Researcher: The target is a BolA-like protein from Chlamydomonadales, and the binder is a nanobody, numbered sequentially rather than by an antibody scheme.

Target: MAEASGPISNAIKTKLTEALQPTSMRLVNQSSAHSGHFGHDGSAASDSGETHFKLEVVSTRFDKMPMIKRHQLIYSLLDEEIKAGVHALTMSTKTPTEAAR

Starting nanobody: AVQLQASGGGFVQPGGSLRLSCAASGFTFSDYSMGWFRQAPGKEREFVSAIHYFVDRTYYADSVKGRFTISRDNSKNTVYLQMNSLRAEDTATYYCARLDRDIIGPGRLTPDYAVWGQGTQVTVSS

Co-folded model of the target and the binder:
């Protein structure tokens, strides 16, 4: 599956890399599989076809952090992208120890 | 135990308004997105509206956009649905729901991942 590309995808990757220093990260654009669910809404994300994403991220920054707090951290980091019209973000957020299992 | 108590239903004329409330207990309210679904007799429950627990996002079925407004008050553990410009086709039992999936868009929200409260009847007739 091809790595996501485009202005929204690049911003997500840059922000998460800087904030989380992940040991691995994969971002997949799933918008074509969901086209038509929300309709075109005039947002930058709709204009670029970057409205639905699957994110896998492994980072030591998640150590001792409950799942809900990991998701909240990512939402805070991606505030601009969510405002730009990202409709869906499915996440897998693991520590390296959790990912090795 | 999770408890969701919906209230505010009633009889109203077309064009009228109602405000539904749903008091929640038994879980950390601020950690969950909340939603409203409705079911007319002989039909499946359908999505009406949802509000995300963290980001500033609300979602509406096309049939209610511009007429209904969802909101929440985390200090009161309560979610609301303001229903304006009501139509006969809005007649249904309305259910408050806790949404057990953390996504920032409704996609196709189904009953499968919602925990339900008791419904409140809304009847719109002349």
């Amino acid at each position: 599956m091809a790595e996501a590309s485009g202005p929204i995808s690049n911003a997500i990757k840059t922000k998460l890399t800087e904030a989380l220093q992940p040991t691995s990260m994969r971002l997949v654009n799933q918008s074509s599989a969901h086209s038509g669910h929300f309709g075109h809404d005039g947002s930058a994300a709709s204009d670029s076809g970057e409205t639905h994403f699957k994110l896998e991220v492994v980072s030591t920054r998640f150590d001792k952090m409950p799942m809900i707090k990991r998701h909240q951290l990512i939402y805070s980091l991606l505030d601009e992208e969510i405002k730009a019209g990202v409709h869906a973000l499915t996440m897998s957020t693991k520590t390296p120890t959790e990912a090795a299992r | 135990a999770v408890q969701l108590q919906a209230s505010g239903g009633g009889f109203v004329q077309p064009g009228g308004s109602l405000r539904l409330s749903c008091a929640a207990s038994g879980f950390t309210f601020s950690d969950y997105s909340m939603g409203w679904f409705r079911q007319a007799p002989g039909k499946e429950r359908e999505f009406v509206s949802a509000i995300h627990y963290f980001v500033d996002r609300t979602y509406y079925a096309d049939s209610v956009k511009g007429r209904f407004t969802i909101s929440r008050d985390n200090s009161k553990n309560t979610v609301y649905l303001q229903m304006n410009s009501l139509r006969a086709e809005d007649t249904a039992t309305y259910y408050c729901a806790r949404l057990d999936r953390d996504i920032i868009g409704p996609g196709r929200l189904t009953p499968d991942y919602a925990v339900w409260g008791q419904g409140t009847q809304v009847t719109v007739s002349s």

What is the site like?

Modeller: It spans helical target residues, including I68, H71, Q72, Y75 and I82, a loop at V86 and H87, and a strand from A88 to T90. The nanobody reaches it mainly through CDR2 and CDR3. Every structure and binding outcome here is computed rather than measured.

Researcher: Each round swaps a nanobody residue in the baseline, the best design so far. Suppose I introduce I103F in CDR3. What happens to binding?

Modeller: Predicted binding decreases. I103 only grazes target Y75, L89 and T90. Phenylalanine yields no reliable pose, so the contacts leave the loss unexplained.

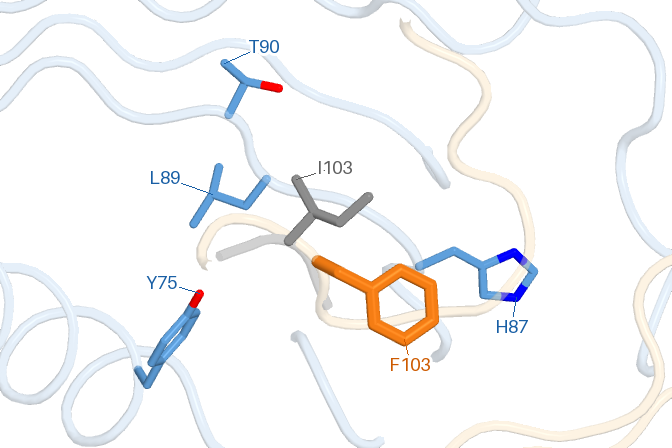
I103F near target Y75, H87, L89 and T90, with the old side chain gray, the new one orange and target residues blue. Here and below, any dashes link polar atoms that lie close in one sampled model; the text counts only contacts that most of the models share.

Researcher: Is R57Y, in CDR2, expected to enhance or reduce affinity?

Modeller: It is expected to reduce it. R57 hydrogen-bonds to the backbone of target I82 and V86 and rests against I82. The tyrosine variant cannot be placed with confidence, perhaps because one hydroxyl cannot replace arginine's several donors.

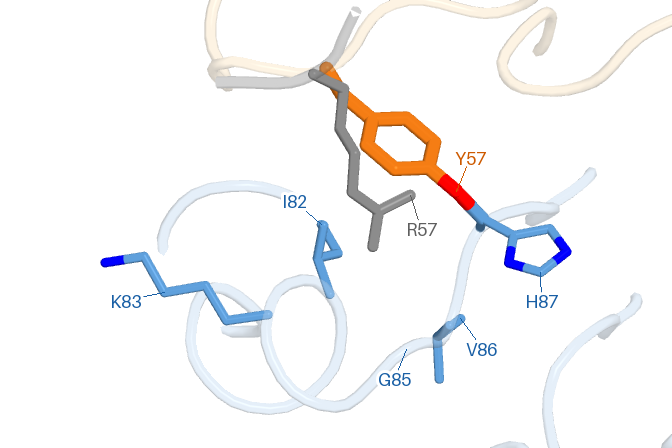
R57Y beside target I82, V86 and H87.

Researcher: Is the interaction likely to be reinforced by I104L, in CDR3?

Modeller: Yes, it is predicted to strengthen, and this becomes the baseline. Leucine keeps target Y75 and I82, trades H87 and A88 for L89, and forms a backbone-to-backbone hydrogen bond with L89. Nanobody P106 loses target F38. Moving the side chain's branch outward may let the main chain approach the target strand.

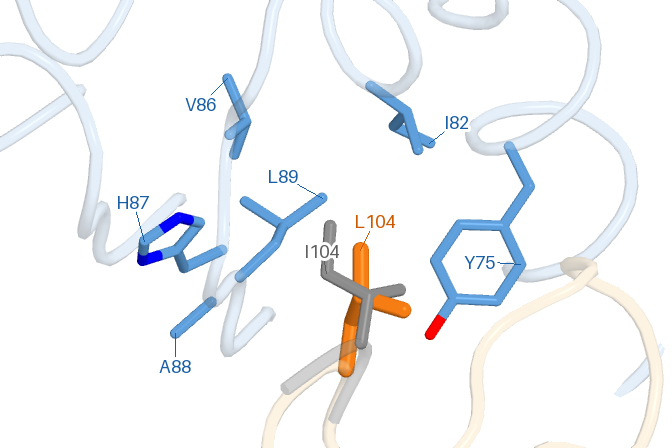
I104L among target Y75, I82, H87, A88 and L89.

Researcher: Claim: the Y59A variant, changed in CDR2, and the baseline bind about equally. True or false?

Modeller: False; the variant is predicted to bind worse. Y59 only brushes target H87, and alanine makes no lasting contact. The ring may matter more than that light touch suggests.

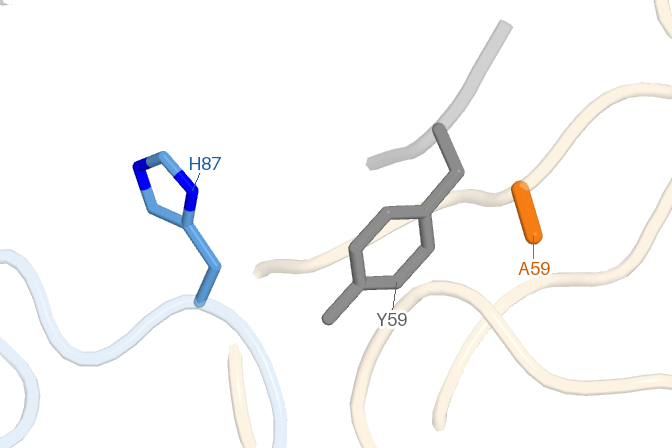
Y59A beside target H87.

Researcher: What happens to binding if I introduce I103Y?

Modeller: Predicted binding increases, and the swap joins I104L in the baseline. Isoleucine skims target L89 and T90, whereas tyrosine settles against T90. Nanobody Y59 also gains packing on target H87 and a hydrogen bond to its backbone. Phenylalanine's earlier loss might point to the hydroxyl, but that round has a different residue at 104.

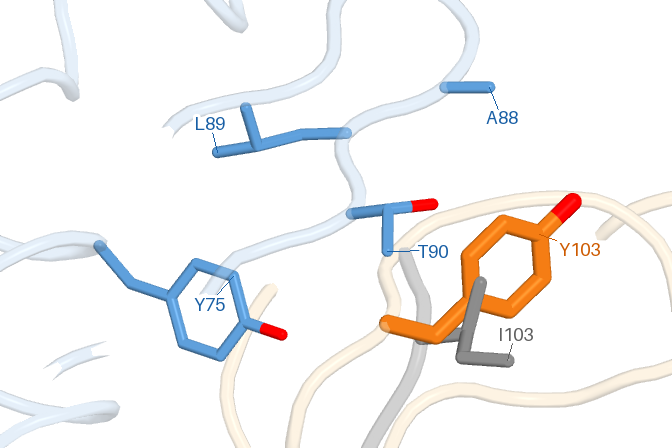
I103Y near target Y75, A88, L89 and T90.

Researcher: Would you expect R57W to enhance affinity or reduce it?

Modeller: I expect a large reduction. Tryptophan spreads over target Y75, I82, V86, H87 and A88, but of arginine's two backbone partners it keeps only V86. The pose shifts: nanobody Y59 stops packing on target H87, and L104 loses target I82 and its backbone bond to L89. The added bulk seems to displace its neighbours.

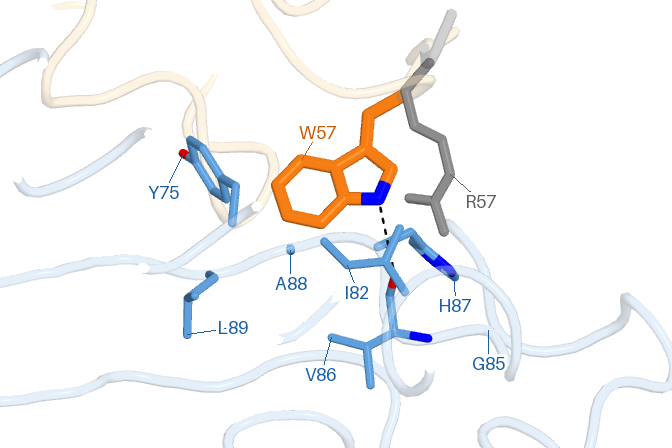
R57W among target Y75, I82, V86, H87 and A88.

Researcher: Is D102N, in CDR3, likely to reinforce the interaction?

Modeller: No, it is predicted to undermine it severely. D102 lies against target H71, and asparagine gives no dependable pose. The two are similar in size, which suggests that the carboxylate matters.

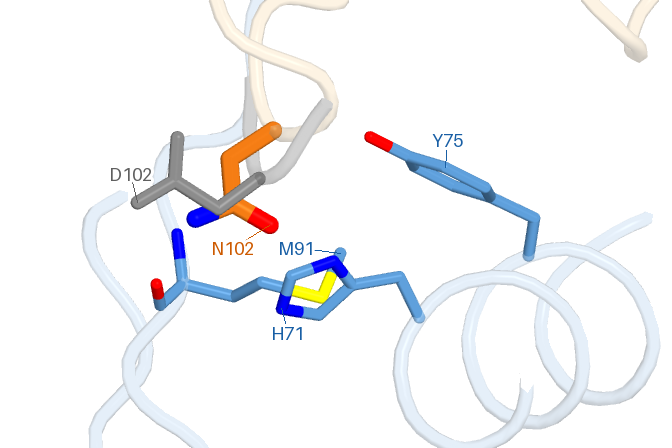
D102N laid onto the earlier design's pose, near target H71, Y75 and M91.

Researcher: True or false: the R57D variant binds about as well as the baseline.

Modeller: False; its modelled binding is far worse, with no trustworthy pose. Aspartate is short and negative, and probably cannot replace the hydrogen bonds arginine gives to the backbone of target I82 and V86.

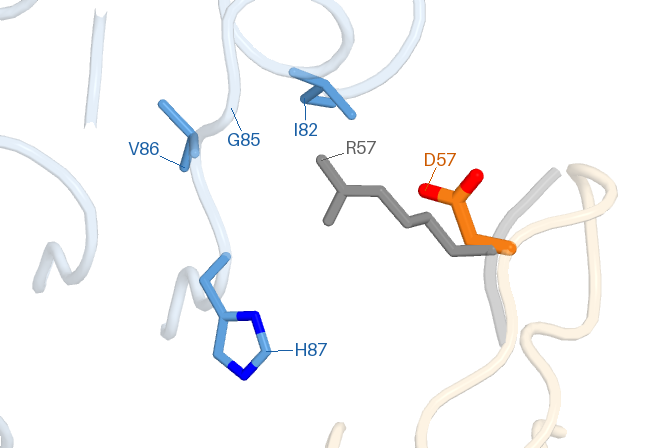
R57D laid onto the earlier design's pose, near target I82, V86 and H87.

Researcher: Suppose I introduce D102V. How does binding respond?

Modeller: Predicted binding falls sharply, and the pose is uncertain. A branched hydrocarbon replaces aspartate against target H71, so this again may reflect the missing carboxylate.

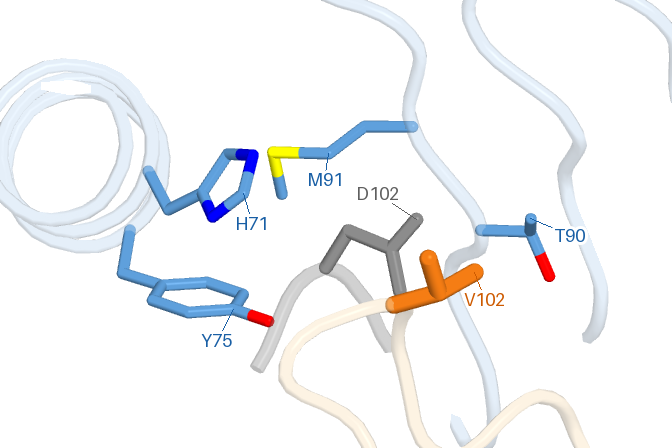
D102V laid onto the earlier design's pose, near target H71 and Y75.

Researcher: Is going back with L104I expected to enhance or reduce affinity?

Modeller: It is expected to reduce it greatly. L104 nestles against target I82 and L89 and bonds to the L89 backbone, while isoleucine now gives no reliable placement. Branching next to the main chain plausibly hinders that arrangement.

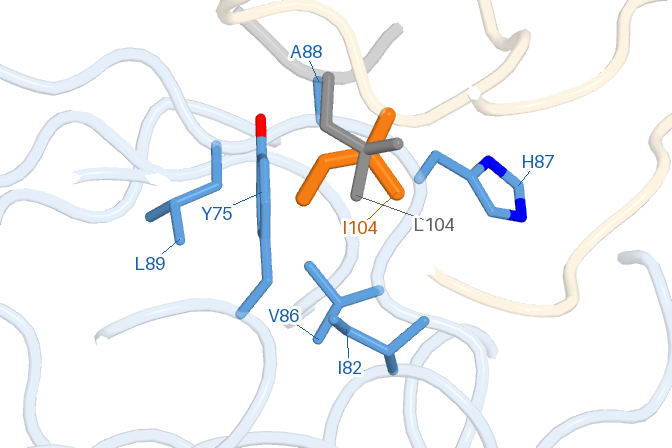
L104I among target Y75, I82, A88 and L89.

Researcher: Is the interaction likely to be reinforced by Y59G?

Modeller: No, the prediction is much weaker binding, without a settled pose. Glycine removes both the ring against target H87 and the hydroxyl that can bond to its backbone, and may also loosen CDR2.

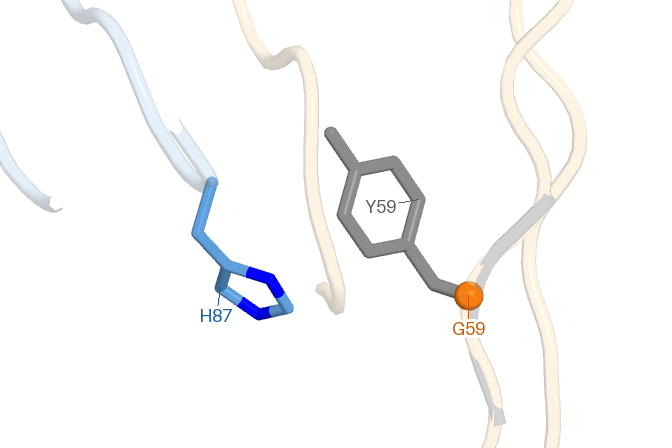
Y59G laid onto the earlier design's pose, beside target H87.

Researcher: Claim: R57Q leaves binding about equal to the baseline. True or false?

Modeller: False; computed binding is far worse, and the placement is unresolved. Glutamine can donate hydrogen bonds, but engaging the backbone of target I82 and V86 may take arginine's reach or charge.

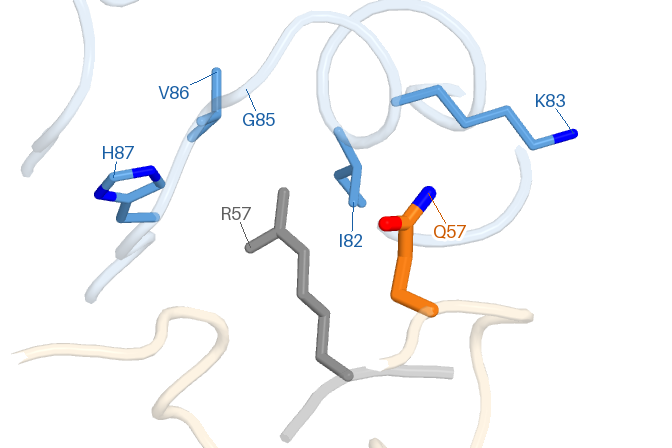
R57Q beside target I82, V86 and H87.

Researcher: What happens to binding with L104M?

Modeller: Predicted binding drops steeply. Methionine keeps target I82 and touches Y75 and A88, but loses both the packing and the backbone bond with L89. Being hydrophobic is apparently not enough without leucine's shape.

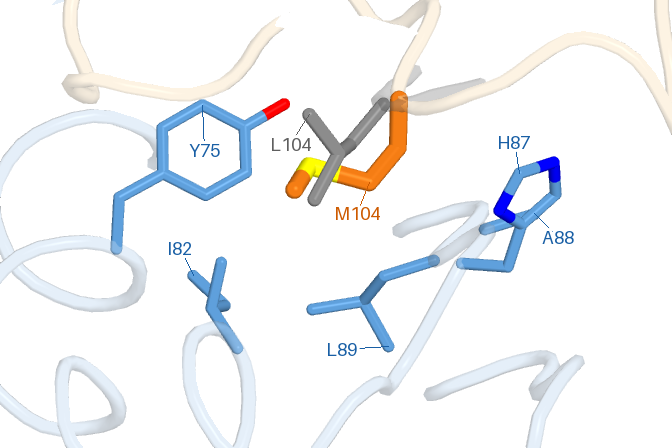
L104M among target Y75, I82, A88 and L89.

Researcher: Is H52W, in CDR2, expected to be affinity-enhancing or affinity-reducing?

Modeller: It is expected to be strongly reducing. H52 both leans on target Y75 and hydrogen-bonds to it. Tryptophan yields no convincing pose, possibly because its double ring is too large there.

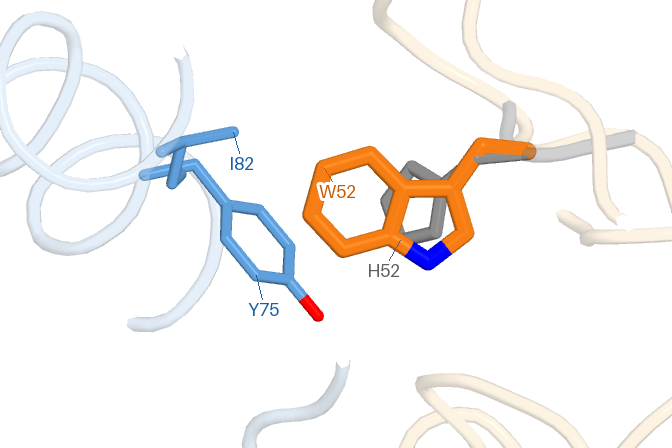
H52W laid onto the earlier design's pose, near target Y75 and I82.

Researcher: Is L104R likely to reinforce the interaction?

Modeller: No, it is predicted to weaken it greatly, leaving no dependable pose. A long, charged side chain probably suits target I82 and L89 poorly, as both offer leucine a hydrophobic surface.

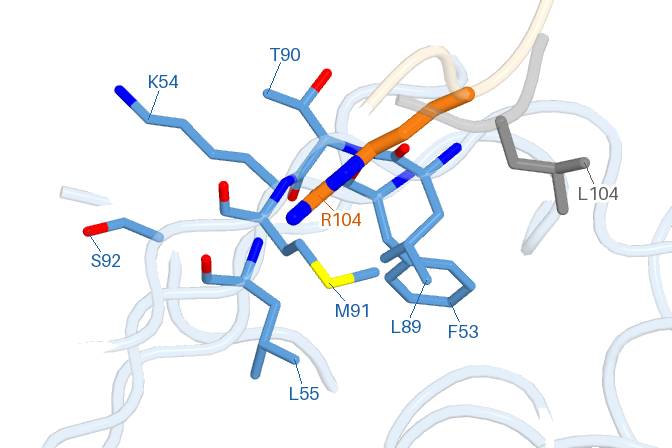
L104R laid onto the earlier design's pose, near target F53, L55, L89 and M91.

Researcher: Claim: the P111A variant, changed in CDR3, and the baseline bind about equally. True or false?

Modeller: False; it is predicted to bind better and becomes the baseline. Neither residue has a steady target contact, but the backbone of nanobody L104 gains a hydrogen bond to target Y75. Removing proline's constraint may let CDR3 settle differently.

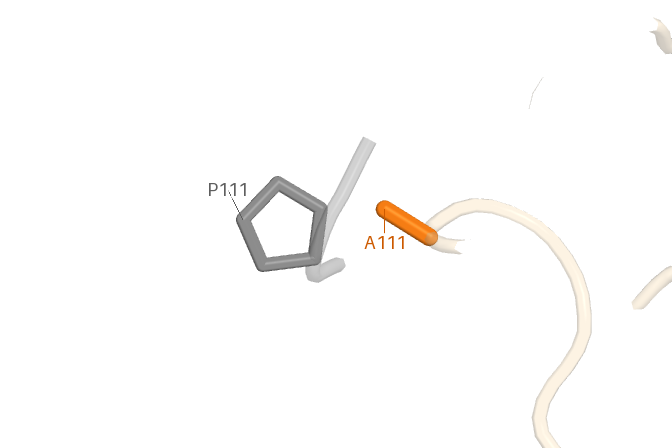
P111A, with no target residue close enough to be drawn.

Researcher: If I introduce R57W on this baseline, what happens?

Modeller: Predicted binding decreases sharply. Tryptophan touches target Y75, I82 and V86 through L89, keeping the backbone bond to V86 but losing the one to I82. The pose shifts, costing nanobody D102 its packing on target H71, Y103 its contact with target T90, and L104 its bond to target Y75. Broader contact at one position again seems to cost too much elsewhere.

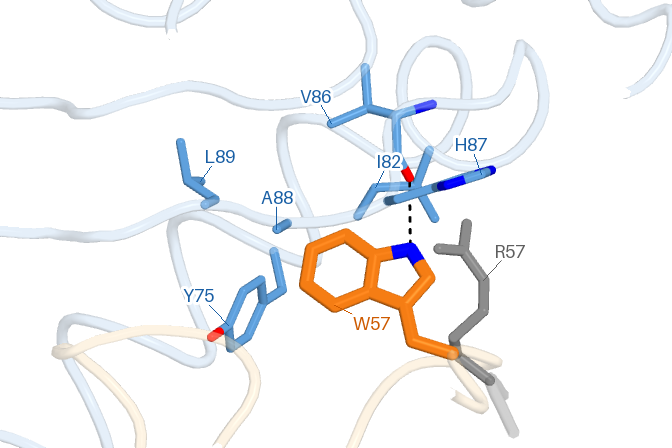
R57W among target Y75, I82, V86, H87, A88 and L89.

Researcher: Is Y103G expected to enhance or reduce affinity?

Modeller: It is expected to reduce it. Glycine gives up packing on target T90, though its backbone bonds to target Y75. Nanobody L104 gains target V86 and A88, while V55 loses target I82. The gains apparently do not cover the losses.

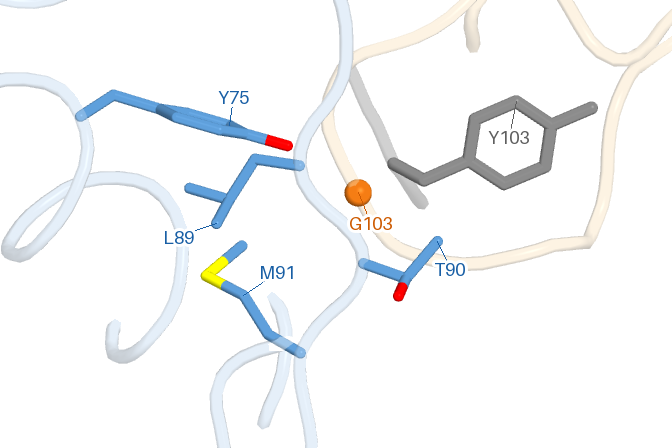
Y103G near target Y75, L89, T90 and M91.

Researcher: Which design comes out best overall?

Modeller: The one carrying I103Y+I104L+P111A, which is predicted to bind far better than the start and has a confidently modelled interface.

Its sequence: AVQLQASGGGFVQPGGSLRLSCAASGFTFSDYSMGWFRQAPGKEREFVSAIHYFVDRTYYADSVKGRFTISRDNSKNTVYLQMNSLRAEDTATYYCARLDRDYLGPGRLTADYAVWGQGTQVTVSS

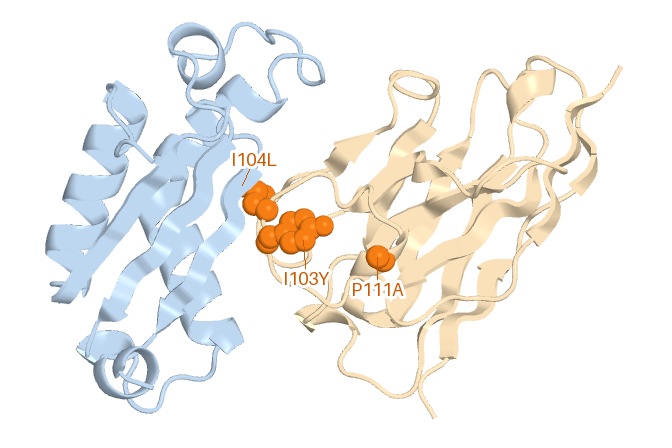
The final complex, with the target pale blue, the nanobody pale orange and the side chains that differ from the start as orange spheres.

Researcher: What does this target want from a binder?

Modeller: The predictions favor packing around the target helices, combined with hydrogen bonds to the target backbone. Nanobody D31, Y53, F54 and V55 together cover target I68, Q72, Y75 and I82, though no swap tests them. In CDR2, the preferred residues are histidine at 52 for target Y75, arginine at 57 for the backbone of target I82 and V86, and tyrosine at 59 for target H87.

In CDR3, they favor aspartate at 102, which bonds to target H71 and Y75 in the final model, and tyrosine at 103 against target T90. Leucine at 104 fits against target I82, H87 and L89 and pairs with the strand's backbone. Alanine at 111 appears to help indirectly.

They disfavor tryptophan at nanobody 52, aromatic or shorter replacements at 57, losing the charge at 102, and stripping the rings from 59 or 103. Even close relatives of leucine fare worse at 104, and extra contact is predicted to be a poor trade when it shifts the pose and breaks these bonds.